Engineer: How does a small helical binder grip a surface where strands and a helix mix greasy side chains with charged ones? That is the problem at this site on a 3'-5' exonuclease from Cytophagales.

The target sequence is MYPPSTVKNILFIDIETVSCAPSYEDLADCQKLLWNKKAASLSKTDPEEIRDLFFERAAIYAEFGKVIVIGLGCIKFDHGGEPVLYTHTLSDHHEATLLQKFKNIVEEKYQPENLRFCAHNGKEFDYPYLCRRMLVNGIGLPKALQLTGKKPWEVTHLDTMEMWKFGDKKSFTSLDLLANLFGISSSKSLMDGSQVNHFYYVEKDLASIASYCAQDVVVTAQIYLKLNNWQTIKETSIIFA

The starting minibinder is MRMTRREQLEEIRRRIRAGEPVAHDLQALIREFHAELDRRLASPNPDPEEVAEVRRDLSAAVYLLIFYA

This is the structural model for those sequences.
Amino acid sequence: MYPPSTVKNILFIDIETVSCAPSYEDLADCQKLLWNKKAASLSKTDPEEIRDLFFERAAIYAEFGKVIVIGLGCIKFDHGGEPVLYTHTLSDHHEATLLQKFKNIVEEKYQPENLRFCAHNGKEFDYPYLCRRMLVNGIGLPKALQLTGKKPWEVTHLDTMEMWKFGDKKSFTSLDLLANLFGISSSKSLMDGSQVNHFYYVEKDLASIASYCAQDVVVTAQIYLKLNNWQTIKETSIIFA
Amino acid sequence: MRMTRREQLEEIRRRIRAGEPVAHDLQALIREFHAELDRRLASPNPDPEEVAEVRRDLSAAVYLLIFYA
Repeated sequence: MYPPSTVKNILFIDIETVSCAPSYEDLADCQKLLWNKKAASLSKTDPEEIRDLFFERAAIYAEFGKVIVIGLGCIKFDHGGEPVLYTHTLSDHHEATLLQKFKNIVEEKYQPENLRFCAHNGKEFDYPYLCRRMLVNGIGLPKALQLTGKKPWEVTHLDTMEMWKFGDKKSFTSLDLLANLFGISSSKSLMDGSQVNHFYYVEKDLASIASYCAQDVVVTAQIYLKLNNWQTIKETSIIFA
Repeated sequence: MRMTRREQLEEIRRRIRAGEPVAHDLQALIREFHAELDRRLASPNPDPEEVAEVRRDLSAAVYLLIFYA
């Protein structure tokens, strides 16, 4: 059973983030003091633990991280009515350039009442992270991300982690676990946050990070389809670009 | 006379600027570029520079689809 044509209005998204600096030692003194307070709130007060926590965890906080990859996916229907999943990744070492490209795409494709983002845990991570980083870079928020003051049920964007809760507020199910449960294959293991920082700052391999991001976009789209009891996209109908 | 991939993309961009519909032709172009990439990768001795060119052109085409359609 094919997904309905309205899925063409969904922009599947995943972001990859890194710490705002290569190491704790590279932070300005005022930033170190602020990070020390954050680390203390996470029960880390030993100097070595504070440094290690920065490299391992700073990327998850928009105040201490930055976006380096934005993965995008959309479903279009071909002449025969077959759904095709197209992916594209935006990546840049310069965060402002990356975020401006993303804004341009969202605003040019924009039909305000129809565009919906879909991300796994996107309502709690991807969407607010993008908003926060755009503001830090002096970039005005696109209309689709003007979420300030909205209640959770007023946000029309989709979140596959939220969709899996079914009222269980304490459910926090990883993308990898859902993919395994539904038999959705990936050609690679999921990258965790400490691996992204390592690939970016140590391996200097932005291309691999972008590739993993594109794979997560595909997995998110396939899970979204499964959560709606719709047929997934055939592997031969997935275009990685 | 056969257009290059770059010329095909520039014609799509011209049509977008003119407000002409492109989605169908762009999907077809993406299929052609993807098939060419698959053919080159299946070759026993693919030229990495030519593969990279096809990948860039495919990426540009998909970018236009996401942006325009």

Analyst: All structures and outcomes here are computed, not measured by experiment. The binder uses its second and third helices, with its residues 24, 30 and 34 on the former and 59 to 67 on the latter.

Engineer: What does I66A do? The binder's Ile66 rests against target His88.

Analyst: It is predicted to be very harmful. No reliable bound arrangement emerges, probably because alanine leaves a gap against the target's strands.

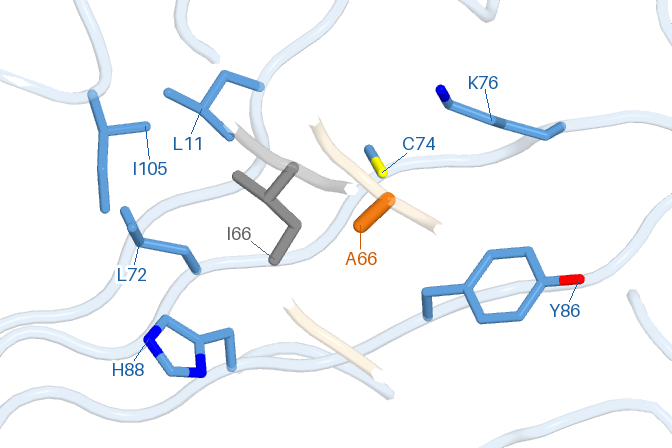
I66A near target Cys74, Tyr86 and His88, with the old side chain gray, the new one orange and target residues blue. Dashes in these pictures mark polar contacts in a single prediction; the text counts only contacts that most of the models share.

Engineer: And Y63E, where the tyrosine meets target His88 and Ile105?

Analyst: Predicted binding is about unchanged. Glutamate keeps only His88, so the ring seems dispensable. The starting design remains the parent.

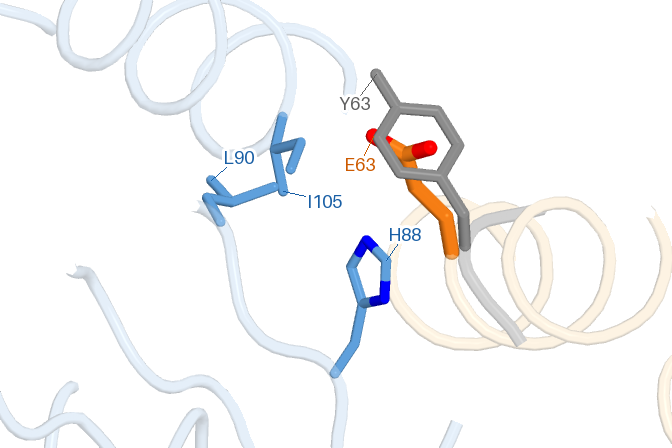
Y63E beside target His88, Leu90 and Ile105.

Engineer: What about H24F? That histidine lies against His79 in a target loop.

Analyst: This replacement is predicted to improve binding, and the mutant becomes the parent. Phenylalanine touches target Asp78 as well as His79, plausibly because its nonpolar ring covers the loop better.

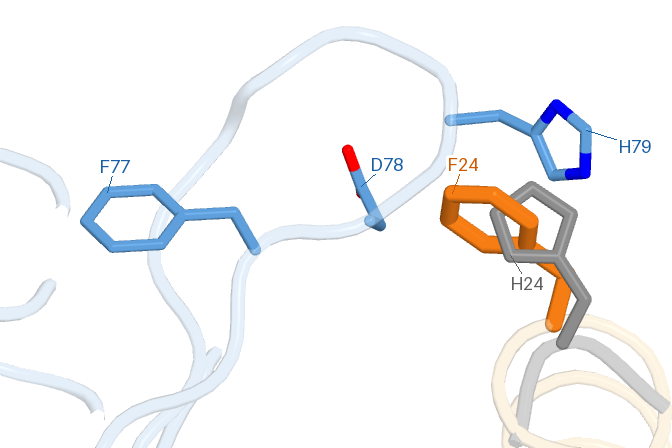
H24F beside target Phe77, Asp78 and His79.

Engineer: Suppose F24M, I30N and F67W come together. Phe24 holds that loop, Ile30 meets target Tyr86, and Phe67 meets target Leu72, Ile105 and Lys109.

Analyst: The mutant is inferior by the score. The binder shifts, tryptophan reaches target strand residues including Leu11 and Cys74, and positions 24 and 30 lose hold. The new contacts apparently cannot repay those losses.

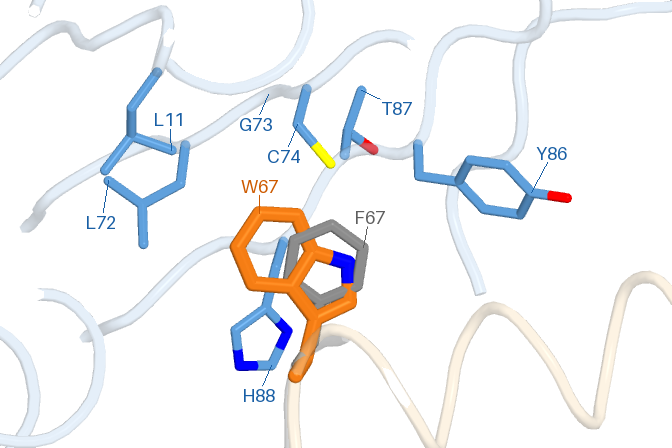
F67W near target Leu11, Leu72 and Cys74, with the old binder laid onto the new pose.

Engineer: Does A35D matter? The binder's Ala35 has no lasting target contact.

Analyst: It is predicted to be harmless. Aspartate also stays clear, although binder Gln27 loses a hydrogen bond to target Tyr86. The parent stays.

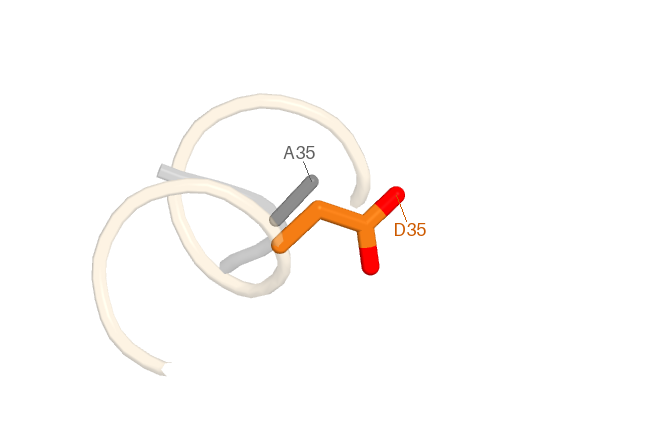
A35D, with no target residue close enough to draw.

Engineer: Take R31F, S59W and I66V. Arg31 grazes target Asp78, and Ser59 hydrogen-bonds to the backbone of target Ala241. Ile66 touches target Cys74 and Tyr86, its backbone bonding to Lys109.

Analyst: Predicted binding hardly moves, so none is kept. Phe31 reaches target Val84, Ser237 and Ile239, and Trp59 meets His88, while Val66 retains only Cys74. Gains and losses may cancel.

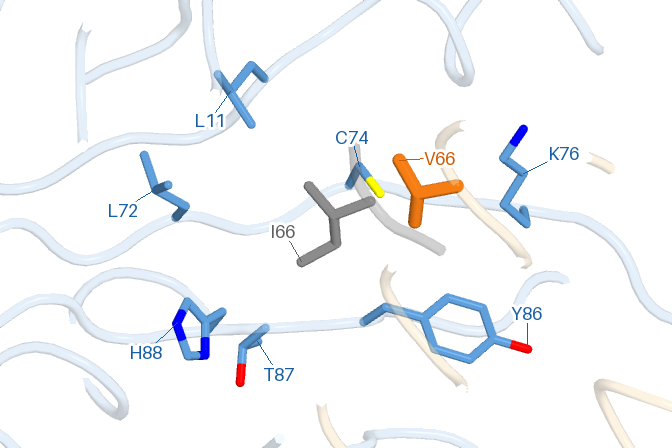
I66V near target Cys74, Tyr86 and His88.

Engineer: How about F24Y, Y63R and A69S? Phe24 covers the loop, Tyr63 meets target His88 and Ile105, and Ala69 brushes target Lys76 and Tyr110.

Analyst: They are predicted to impair binding severely, leaving no credible complex. Arginine near target Lys101 might be repelled, but its effect is not isolated.

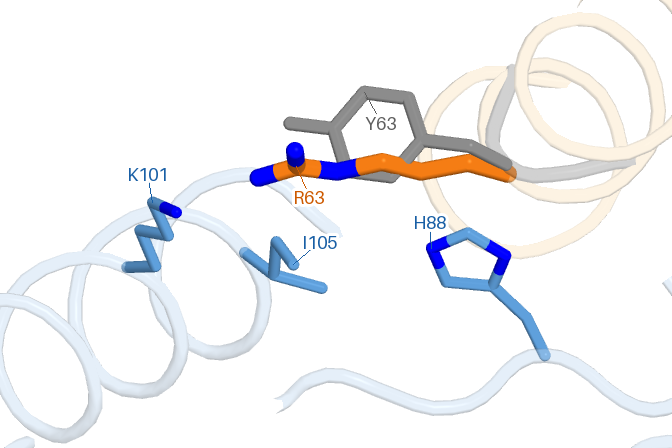
Y63R near target His88, Lys101 and Ile105, with the mutant laid onto the parent's pose.

Engineer: Now A23E, Y63E and I66M. Ala23 is clear of the target, Tyr63 meets His88 and Ile105, and Ile66 touches Cys74 and Tyr86.

Analyst: Predicted binding is improved, and all three enter the parent. Glu23 grazes target Lys76, and Glu63 keeps the tyrosine's partners. Met66 spreads across target Leu72, Gly73, Cys74, Thr87 and His88. A long, flexible side chain may fit these strands well, though the credit is shared.

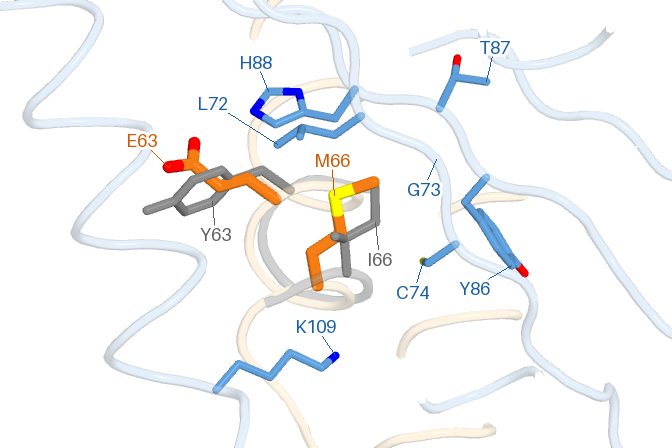
I66M and Y63E with target Leu72, Cys74, His88 and Lys109.

Engineer: What follows from R31F, L65F and F67M? Arg31 skims target Asp78, Leu65 lies on Lys76 and Tyr86, and Phe67 on Ile105 and Glu108.

Analyst: Together they are predicted to be harmless, and the parent stands. Phe31 gains target Val84 and Ile239, while Phe65 and Met67 keep the old side-chain partners. Hydrophobic substitutes seem tolerable here.

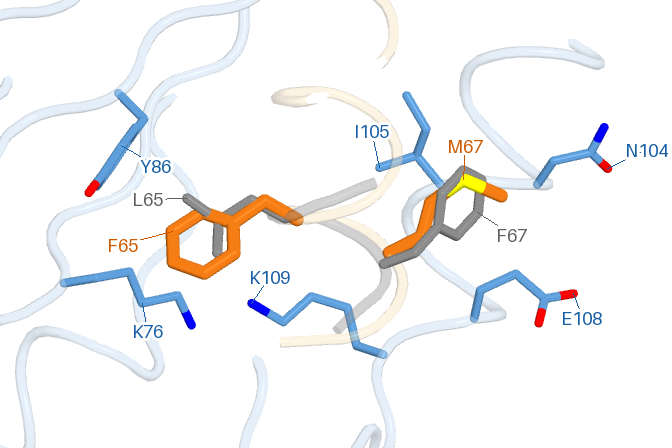
F67M and L65F with target Lys76, Tyr86, Ile105 and Glu108.

Engineer: And E23D, shortening the glutamate that grazes target Lys76?

Analyst: Predicted binding is essentially unchanged. Aspartate loses that touch, which suggests it contributes little. Glu23 stays.

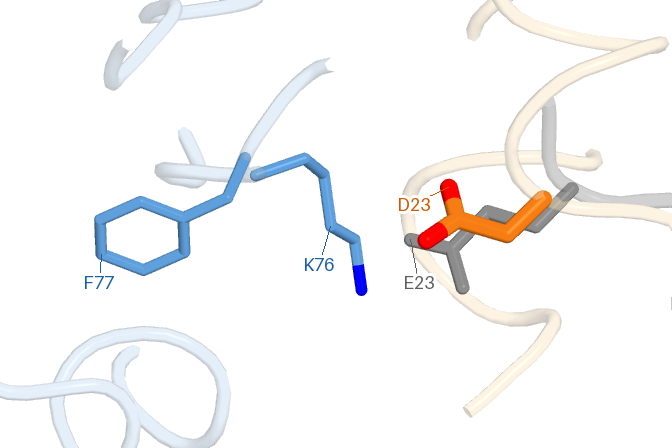
E23D near target Lys76 and Phe77.

Engineer: What of L26A? The binder's Leu26 makes no persistent target contact.

Analyst: It is predicted to be helpful and is carried forward. Alanine makes none either, but Met66 gains target Tyr86 and Phe67 gains Leu72 and His88, while Gln27 leaves Tyr86. Perhaps the smaller residue lets the helices settle differently.

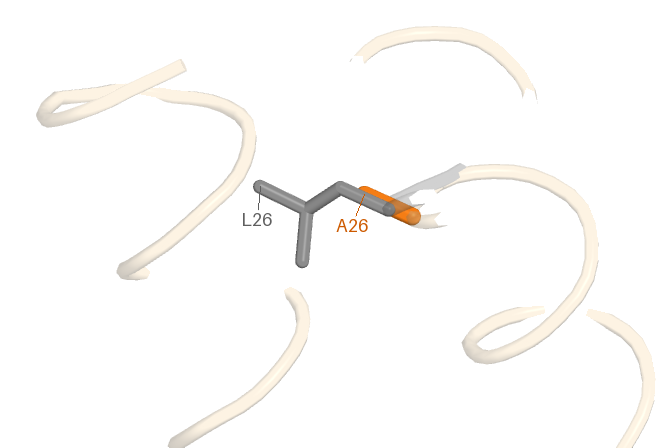
L26A, with no target residue within drawing distance.

Engineer: Consider V62L, E63R and F67W. Val62 sits on target Tyr86 and Ala241, Glu63 brushes His88, and Phe67 nestles among Leu72, His88, Ile105, Lys109 and Tyr110.

Analyst: The mutant is far inferior by the score, with no dependable placement. Each replacement adds bulk, so crowding is plausible, as is an unfavorable charge at 63.

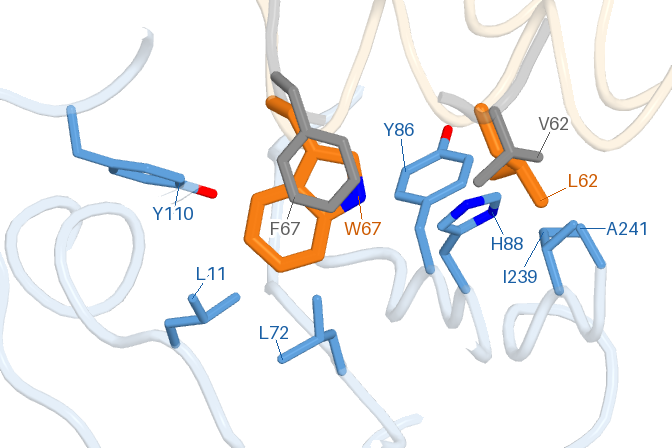
F67W and V62L near target Leu72, Tyr86 and Ala241, with the mutant laid onto the parent's pose.

Engineer: And E23D, L58F and L65F? Glu23 skims target Lys76 and Phe77, Leu58 skims Phe240 and Ala241, and Leu65 contacts Lys76 and Tyr86.

Analyst: Predicted binding is reduced. Asp23 loses contact and Phe65 keeps its partners. Phe58 meets target Ile239 and Ala241, while binder His34 loses Ile239, so the ring may displace a useful neighbor.

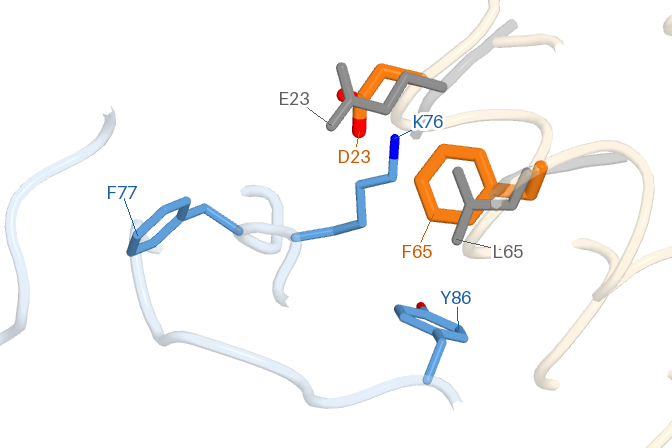
L65F and E23D with target Lys76, Phe77 and Tyr86.

Engineer: What do Q27T, I30V and V62I do? Gln27 hydrogen-bonds to the backbone of target Phe77, Ile30 touches Tyr86, and Val62 touches Tyr86 and Ala241.

Analyst: The combination is predicted to be very harmful. Val30 and Ile62 keep their partners, but Thr27 loses the bond and Phe24 leaves the loop. Threonine is probably too short to tether it.

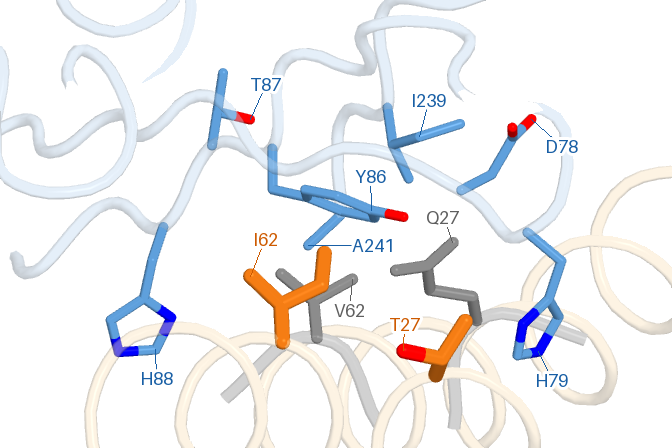
V62I and Q27T with target Asp78, His79, Tyr86 and Ala241.

Engineer: And S59A alone, where serine rests against target Ala241?

Analyst: It is predicted to be harmless, but is not adopted. Alanine lightly touches target His88 and Ala241, so the hydroxyl seems unnecessary.

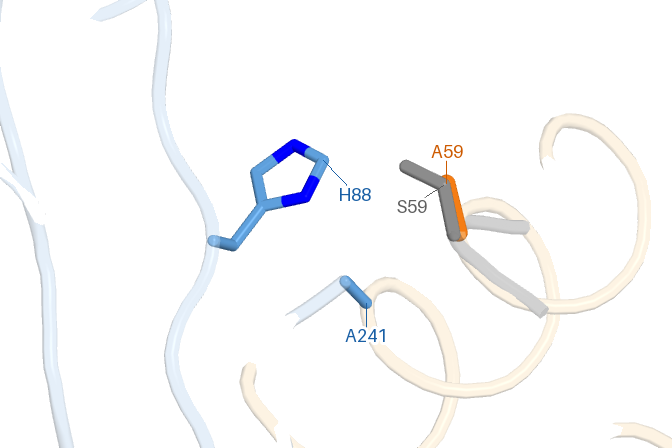
S59A beside target His88 and Ala241.

Engineer: How do Q27E, L65Q and Y68S fare? Gln27 bonds to target Phe77, Leu65 covers Lys76 and Tyr86, and Tyr68 leans on Lys109.

Analyst: They are predicted to impair binding greatly. Glu27 hydrogen-bonds to target His79 and Gln65 to Tyr86, while Ser68 just grazes Lys76. Yet Phe24 and His34 lose their contacts. The polar bonds seem a poor exchange for that packing.

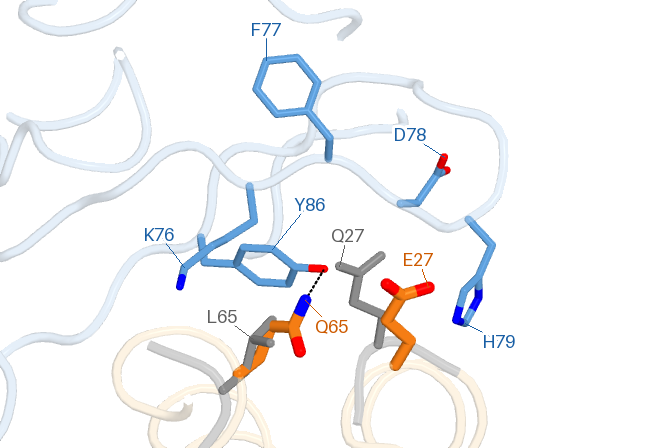
Q27E and L65Q with target Phe77, His79 and Tyr86.

Engineer: What about H34N? The histidine rests on target Ile239.

Analyst: Predicted binding is sharply reduced. Asparagine only brushes Ile239, Phe24 leaves the loop and Met66 loses target Thr87. The smaller side chain may unsettle the second helix in this parent.

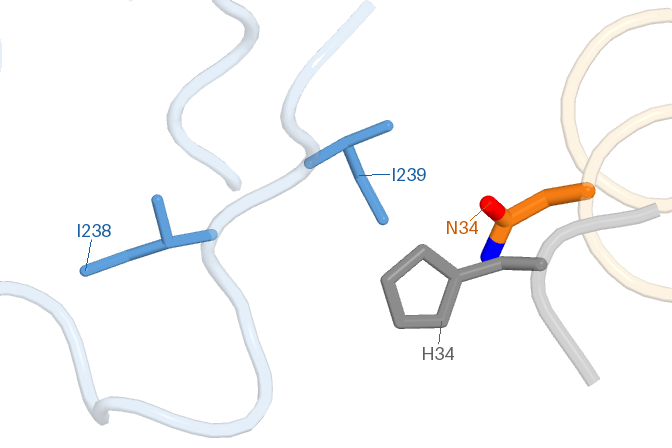
H34N beside target Ile238 and Ile239.

Engineer: And H34N with S59A and A69I? His34 meets target Ile239, Ser59 meets Ala241, and Ala69 has no stable partner.

Analyst: This mutant is superior by the score and becomes the parent. Asn34 now sits against Ile239, Ala59 skims His88 and Ala241, and Ile69 grazes target Lys109. These contacts do not explain the reversal. A69I is never tried alone, and the replacements may depend on one another.

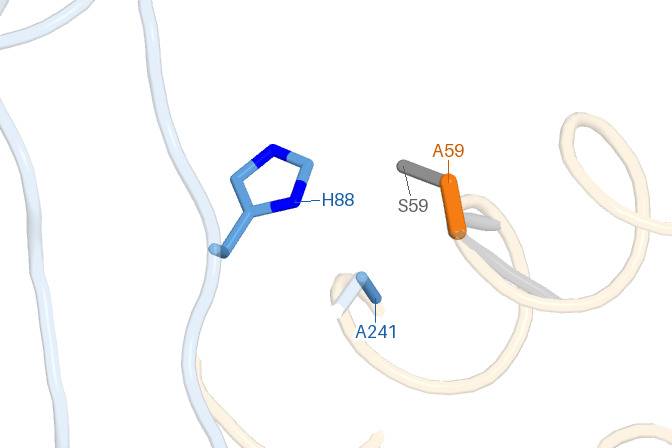
S59A near target His88 and Ala241.

Engineer: Which design is best overall?

Analyst: That last mutant, which carries A23E, H24F, L26A, H34N, S59A, Y63E, I66M and A69I. Its predicted binding is far better than the start's, with a confidently modelled interface.

Its sequence is MRMTRREQLEEIRRRIRAGEPVEFDAQALIREFNAELDRRLASPNPDPEEVAEVRRDLAAAVELLMFYI

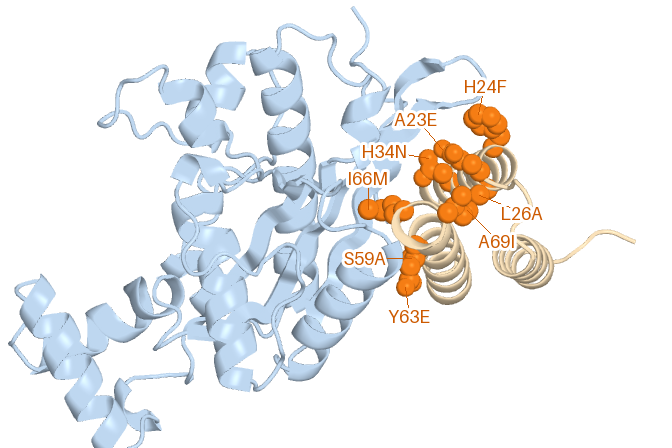
The final complex, with the target pale blue, the binder pale orange and side chains differing from the start as orange spheres.

Engineer: So what does this target want from a binder?

Analyst: The predictions favor a hydrophobic core on the third helix. Met66 lies across the target's strands, Phe67 meets Leu72, His88 and Ile105, and Val62 and Leu65 cover Tyr86. On the second helix they favor Phe24 against the target's Asp78 and His79, Gln27 bonding to the Phe77 backbone, Ile30 on Tyr86, and a position 34 that stays against Ile239. A small residue suits binder position 26, behind the interface.

They disfavor alanine at 66 and asparagine at 34 on its own. Arginine at 63, tryptophan at 67, larger residues at 62 and substitutes for Gln27 appear only in losing combinations, so those warnings are less certain. Every mutant in which position 24 lets go of the loop entirely is predicted to bind worse.